Shaping a minibinder against an anti-sigma factor antagonist

The target, a Mycolicibacterium anti-sigma factor antagonist: MNVDVTINGDDLTAIIQVTGDLAYGSTDVFVRAVADLTARARGLRHLRVDMAALRFFDSAGLASLLTAHSQAVAAGMELHLDNRPAQLNRVLDITGMQKLFAAG

The starting binder, 71 residues long: SEPILFFYVLKDIDRILKEKRERLKRAEKGSEEYKKIEKDIALLKRVRRGLIEYMRRNFGPDFLFLLPLND

A model of the two together, with the target as the first chain:
């Protein structure tokens, strides 16, 4: 599980690219990256989680996205989930969680 | 702060499970609709269990009184 953080100050956007598994045993890398970003980055309005290189996720991974949403909101940012795999989209739809993550 | 977010997500999942269980009673056994609802219920239950387990590991036992008592 790797995360890469990019900040685009002109767009008030941080991008966290996740690679590999977002699952039990690996979610703390992701949650810490979001916490560190929200603690030190001022004035950002958008946090984009880029999931294009995500290989696998489970319920712990899903829970970590809820934690990230809570962290982003506390810092005044909208959380976006970009390049979501189809299985995640289905889970978000049937659970009613889509409303927690900004579209586009 | 964020134990409360998980609590409301779990409440929504329980409401949706109740709605789908009621719809399942009206669907014809063996139909495509019945099979789809069964798959949805199974997935919802798996997600619910995983979220509860995550909360227990990360928010401690004092938060557990907010959790649903049954499936």
């Amino acid at each position: 599980m790797n995360v890469d953080v990019t900040i685009n100050g002109d767009d008030l956007t941080a991008i966290i690219q996740v690679t590999g598994d977002l699952a039990y045993g690996s979610t703390d890398v992701f949650v810490r990256a979001v916490a560190d970003l929200t603690a030190r980055a001022r004035g950002l309005r958008h946090l984009r989680v880029d999931m294009a290189a995500l290989r696998f996720f489970d319920s712990a991974g899903l829970a970590s996205l809820l934690t990230a949403h809570s962290q982003a909101v506390a810092a005044g940012m909208e959380l976006h989930l970009d390049n979501r795999p189809a299985q995640l989209n289905r889970v978000l739809d049937i659970t009613g969680m889509q409303k927690l993550f900004a579209a586009g | 702060s964020e134990p409360i977010l998980f609590f409301y997500v779990l409440k929504d999942i329980d409401r949706i499970l109740k709605e789908k269980r009621e719809r399942l009673k009206r669907a014809e056994k063996g139909s495509e609709e019945y099979k789809k609802i069964e798959k949805d219920i199974a997935l919802l239950k798996r997600v619910r269990r995983g979220l509860i387990e995550y909360m227990r590991r990360n928010f401690g036992p004092d938060f557990l009184f907010l959790l649903p008592l049954n499936d």

The site is mostly helical. On the target, A60, L62, A63 and L66 form one nonpolar stretch and V91, I94, M97 and L100 another, with T95 among them and positively charged R90 and K99 nearby. The binder meets it with two helices, the first running through positions 5 to 16 and the second through 40 to 57. Every structure and outcome here comes from computer prediction, and none has been confirmed by experiment.

What does L5M/I13V/R46L do to the starting design? It is predicted to diminish binding. Binder L5 lies against target L66 and L100, whereas methionine keeps only L66. Valine at 13 still meets target T95, and position 46 makes no lasting contact either way. The lost L100 contact may be the cost, and the starting design stays.

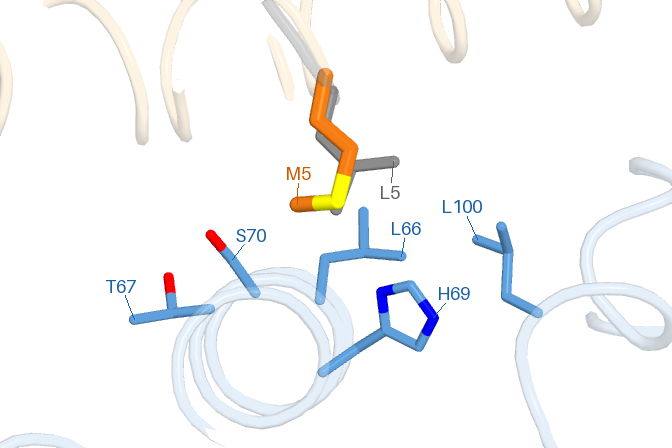
L5M near target L66 and L100, with the old side chain gray, the new one orange and target residues blue. Here and below, any dashes link polar atoms that lie close in one sampled model; only those that persist from model to model count as bonds in the text.

And E2M/I16R/Y54T? This mutant is predicted to bind more tightly and becomes the best design so far. Binder E2 only grazes target S70, but methionine settles on target L66 and T67. Arginine at 16 keeps the contact with target T95 and adds a hydrogen bond to its backbone. Threonine at 54 still covers target A60 and A63, though tyrosine's hydrogen bond to T67 goes, as does binder F6's packing. The new contacts plausibly outweigh these losses.

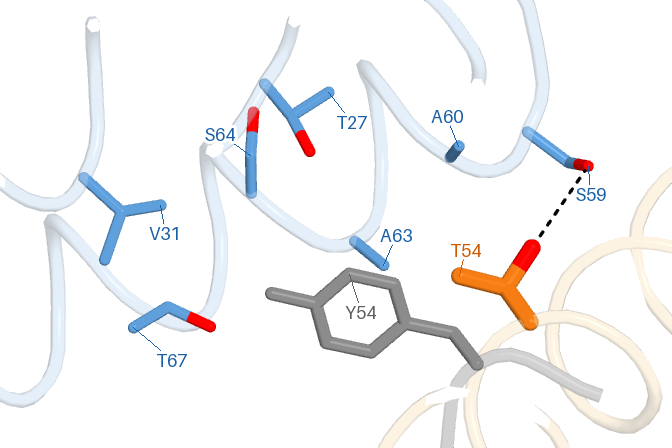
Y54T beside target A60, A63 and T67.

How does R16E/D40E/L51Q compare with that design? It is a far poorer predicted binder, with no reliable placement on the target. Glutamate cannot donate arginine's hydrogen bond, and glutamine puts a polar group where binder L51 meets target L62 and A63. Either could matter, as could lengthening binder D40 beside target I94.

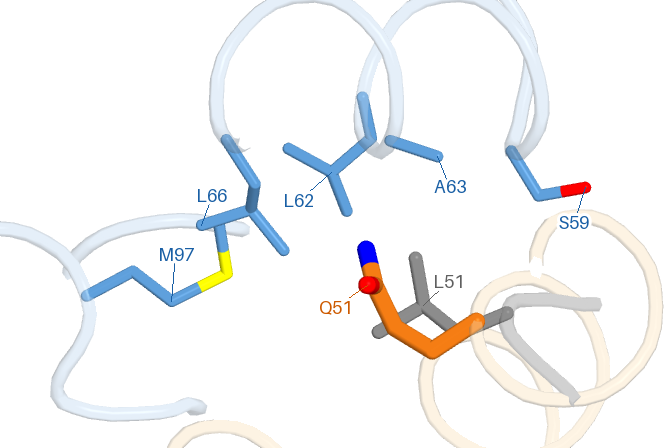
L51Q, laid onto the earlier design's pose, near target L62, A63 and L66.

What about D12S/R16K/L43K? Predicted binding weakens. Binder D12 trades its salt bridge with target K99 for a serine hydrogen bond to the target T95 backbone. Lysine at 16 only brushes that region, suggesting that positive charge alone cannot replace arginine. Lysine at 43 keeps target I94 but loses R90.

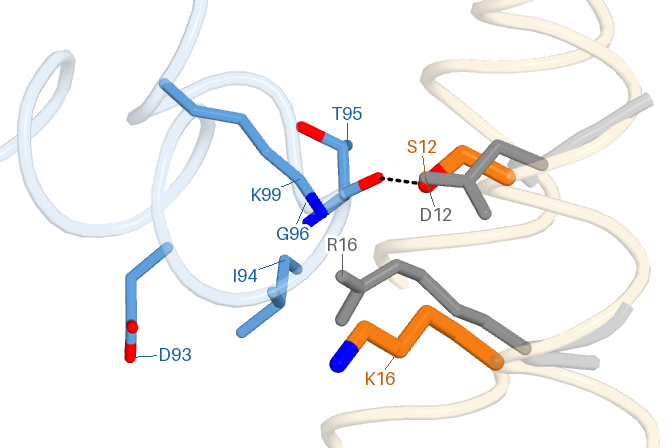
R16K and D12S around target I94, T95, G96 and K99.

Where does M2Y/L51I lead? It is predicted to diminish binding sharply, and the complex cannot be modelled with confidence. A rigid ring replaces the flexible methionine on target L66 and T67, while isoleucine branches closer to the backbone than leucine. Both remain largely nonpolar, so shape may be the problem.

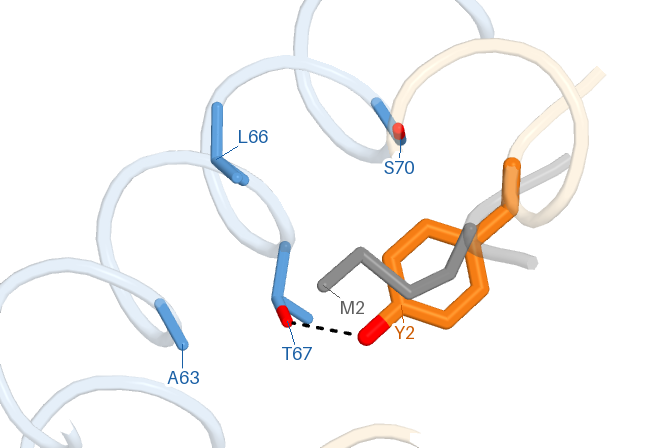
M2Y near target L66, T67 and S70.

Next, what happens with L44N/L51M? The mutant is predicted to bind much more weakly and finds no dependable arrangement. Binder L44 normally rests on target I94 and T95, where a polar amide seems a poor substitute. Methionine keeps position 51 nonpolar, but its effect cannot be separated from asparagine's.

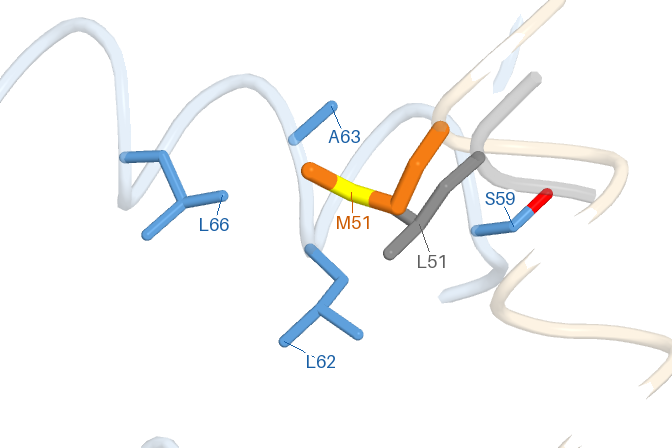
L51M near target L62, A63 and L66.

What should we expect from R16T/V47W/T54V? Predicted binding falls steeply. Binder V47 sits on target V91 and T95, while tryptophan leaves T95 and spreads across target F57, S59, L62, Q87, L88 and V91, hydrogen bonding to Q87. Valine at 54 adds target Y24, but threonine at 16 loses the backbone hydrogen bond. Touching more of the target need not mean fitting it better.

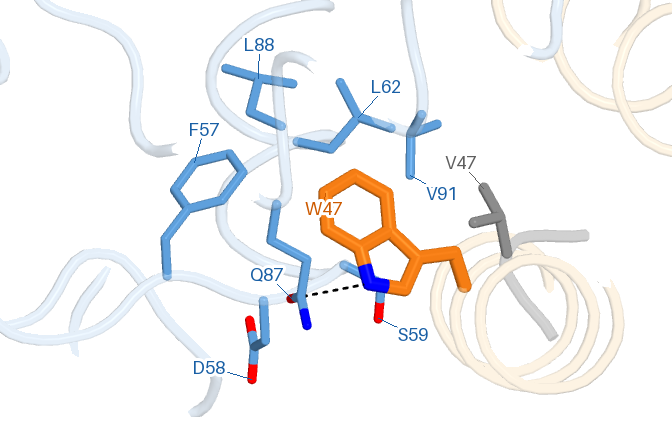
V47W among target F57, L62, Q87, L88 and V91.

How about I37L/V47A/T54W? This is a much poorer predicted binder. Alanine at 47 scarcely reaches target L62 and T95, probably leaving a gap. Tryptophan at 54 meets the same target alanines as threonine, and position 37 stays out of contact. Binder F6 and K20 pick up packing, but the D12 salt bridge to target K99 disappears.

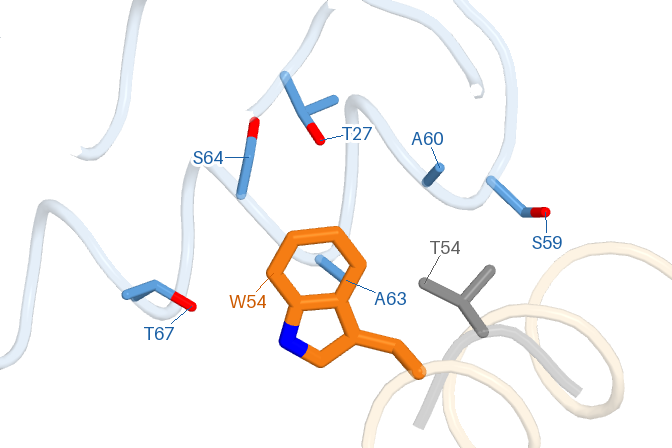
T54W beside target A60, A63 and T67.

What follows from S1K/R16L/L43F? These substitutions are predicted to diminish binding greatly, leaving the binder's position uncertain. Binder S1 has little contact to lose. Leucine at 16, however, cannot hydrogen bond through its side chain, and phenylalanine at 43 may crowd target R90 and I94.

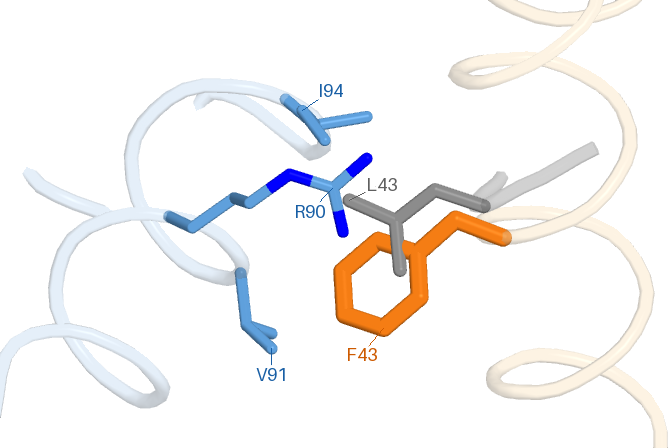
L43F near target R90, V91 and I94.

And if L43F comes in M2E/L5I/L43F? Predicted binding is far weaker, again without a trustworthy complex. Glutamate removes methionine's packing at 2, and isoleucine reshapes the side chain facing target L66 and L100. Phenylalanine at 43 looks suspect, though it is never tested alone.

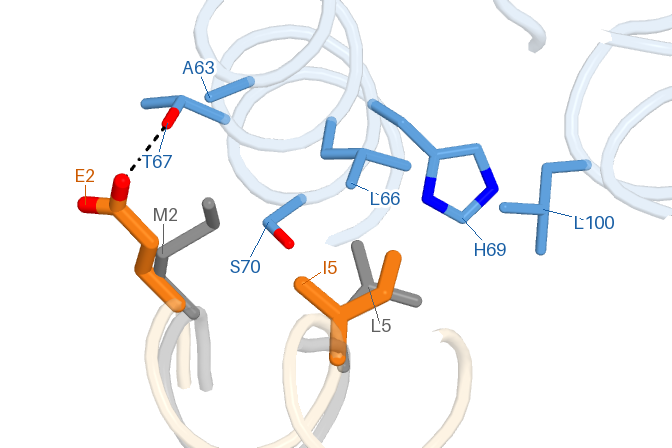
L5I and M2E near target L66, T67 and L100.

What does K39E/N58Q change? It is predicted to boost binding, and both substitutions are carried forward. Position 39 on the binder's second helix only skims target R90, before and after, and position 58 makes no lasting contact. Swapping a positive charge for a negative one near arginine could help, but direct contacts do not explain the gain.

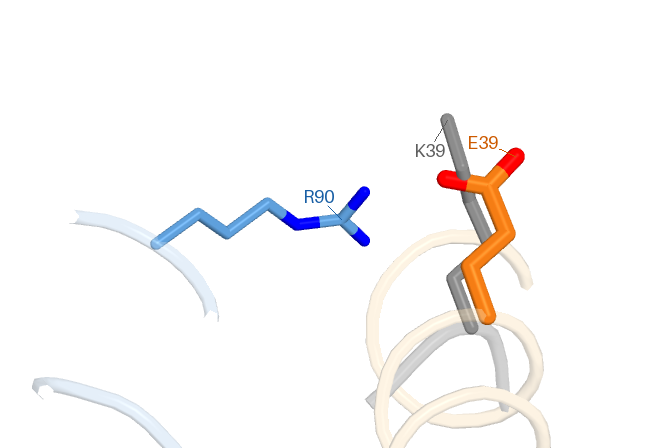
K39E beside target R90.

Against this new best, how does L5W/I13T/R57W fare? It is a far poorer predicted binder. Tryptophan at 5 reaches target H69 and S70 and keeps L100 but abandons L66, while binder M2 loses target L66 and T67. Threonine at 13 hardly meets target T95, and position 57 loses target Y24. The large ring at 5 may displace the first helix's tip.

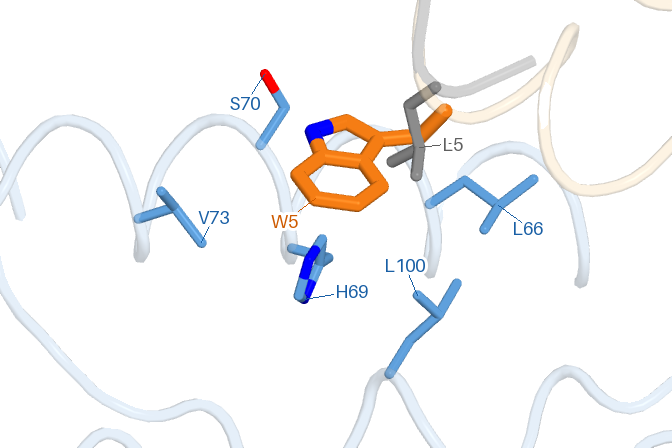
L5W near target L66, H69, S70 and L100.

What comes of E39D/D40A/L51F? The mutant is predicted to bind much more weakly. Alanine at 40 gives up aspartate's salt bridge with target R90 and its packing on I94, and aspartate at 39 supplies no replacement. Phenylalanine at 51 exchanges target L62 for L66. Both lost charge pairing and extra bulk could contribute.

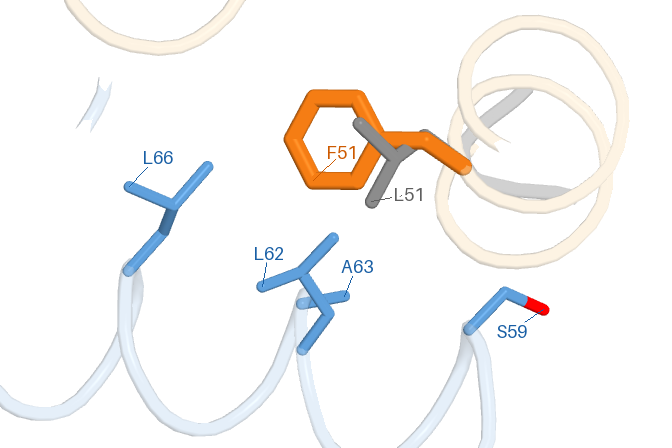
L51F among target L62, A63 and L66.

Now, what of I13V/E39Q/L43S? It is predicted to diminish binding greatly. Binder L43 covers target R90, V91 and I94, whereas small, polar serine just grazes I94, a likely source of the decline. Glutamine at 39 drifts from target R90, and valine at 13 keeps T95. Binder M2 and L51 also shed contacts, and G50 loses its backbone hydrogen bond to target S59.

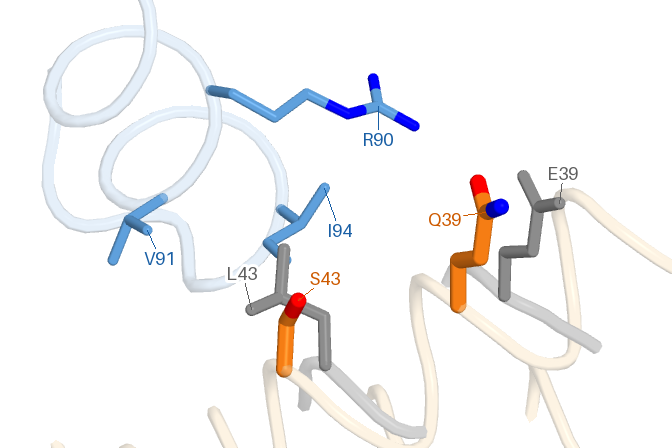
L43S and E39Q near target R90, V91 and I94.

How does F7T/L43V/L51S turn out? Predicted binding is far weaker, and no convincing complex emerges. Binder F7 has no regular target contact, but the other substitutions shrink leucines in both nonpolar stretches, and serine adds polarity. Together they probably leave the second helix too little to grip with.

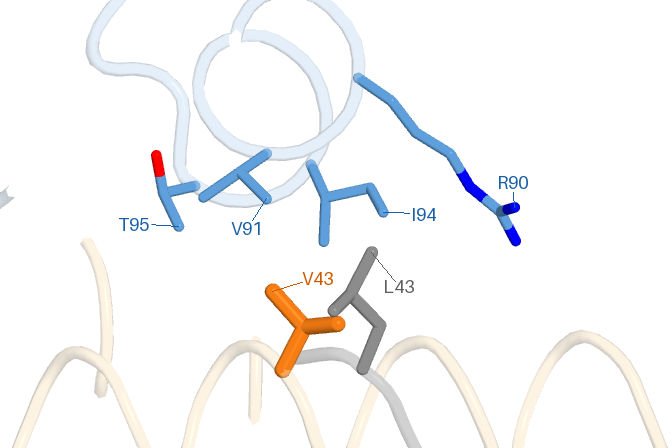
L43V near target R90, V91 and I94.

And L43I/R46D/E53N? This is a better predicted binder and becomes the best design so far. Isoleucine at 43 keeps target V91 and I94 but releases R90, which now forms a salt bridge with binder E39. Aspartate at 46 brushes target S59, and position 53 stays clear. Binder V47 gains target L62 and binder L51 moves from L62 to L66, while M2 loses L66 and G50 its hydrogen bond. The gain may reflect this whole rearrangement.

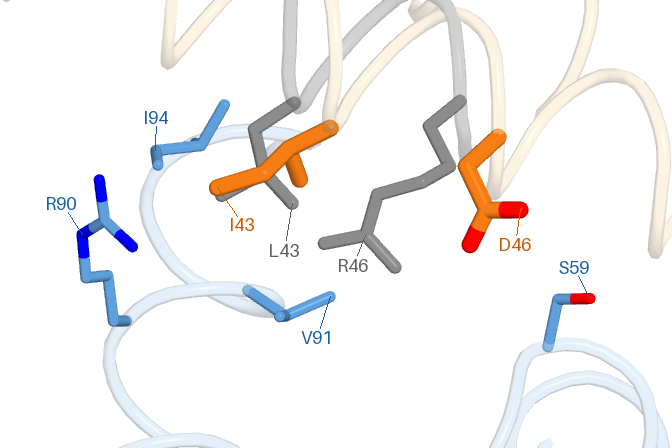
L43I and R46D near target S59, R90, V91 and I94.

What does M2D/F6E/R16K do? It is predicted to bind more weakly. Aspartate at 2 loses target T67. Binder F6, by now back on target A63 and L66, keeps only L66 as glutamate. Lysine at 16 touches target T95 but lacks arginine's hydrogen bonds to the I94 and T95 backbone, perhaps because it has fewer donor groups.

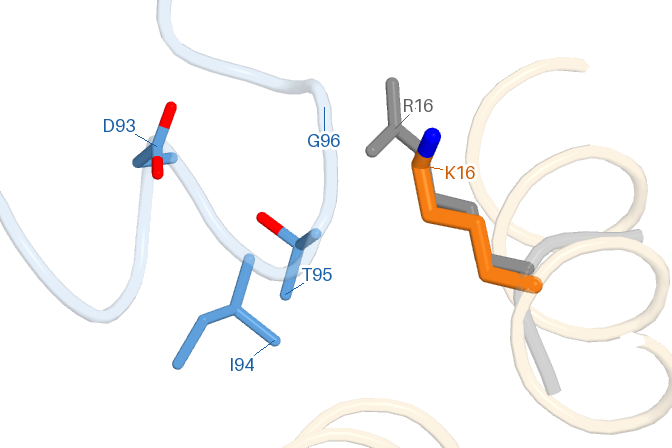
R16K beside target I94, T95 and G96.

The best design overall carries E2M/I16R/K39E/L43I/R46D/E53N/Y54T/N58Q. It is a far better predicted binder than the start, with a confidently modelled interface.

Its sequence: SMPILFFYVLKDIDRRLKEKRERLKRAEKGSEEYKKIEEDIAILKDVRRGLINTMRRQFGPDFLFLLPLND

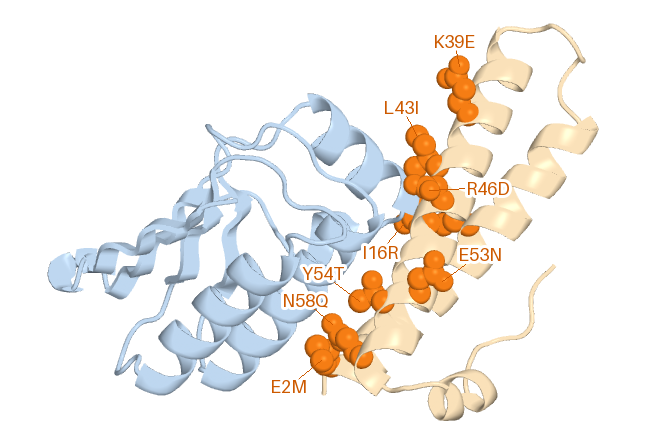
The final complex, target pale blue and binder pale orange, with side chains that differ from the start as orange spheres.

What does this target want? Since substitutions always come in groups, each preference is an inference. The predictions favor nonpolar side chains of fitting size: binder L5, F6, V9 and L51 around target L66, with M2 on neighboring T67, and binder I13, I43, L44 and V47 over target V91, I94 and T95. Position 43 suits isoleucine or leucine, and every mutant replacing L51 is predicted to bind far more weakly. Threonine suffices at 54 against target A63. At the edges, the predictions favor arginine at 16 to hydrogen bond with the target backbone, and acidic residues at 39 and 40 near target R90. They argue against large rings at 5, 43 and 47, against shrinking 43 or 47, and against polar or charged replacements for the nonpolar contacts.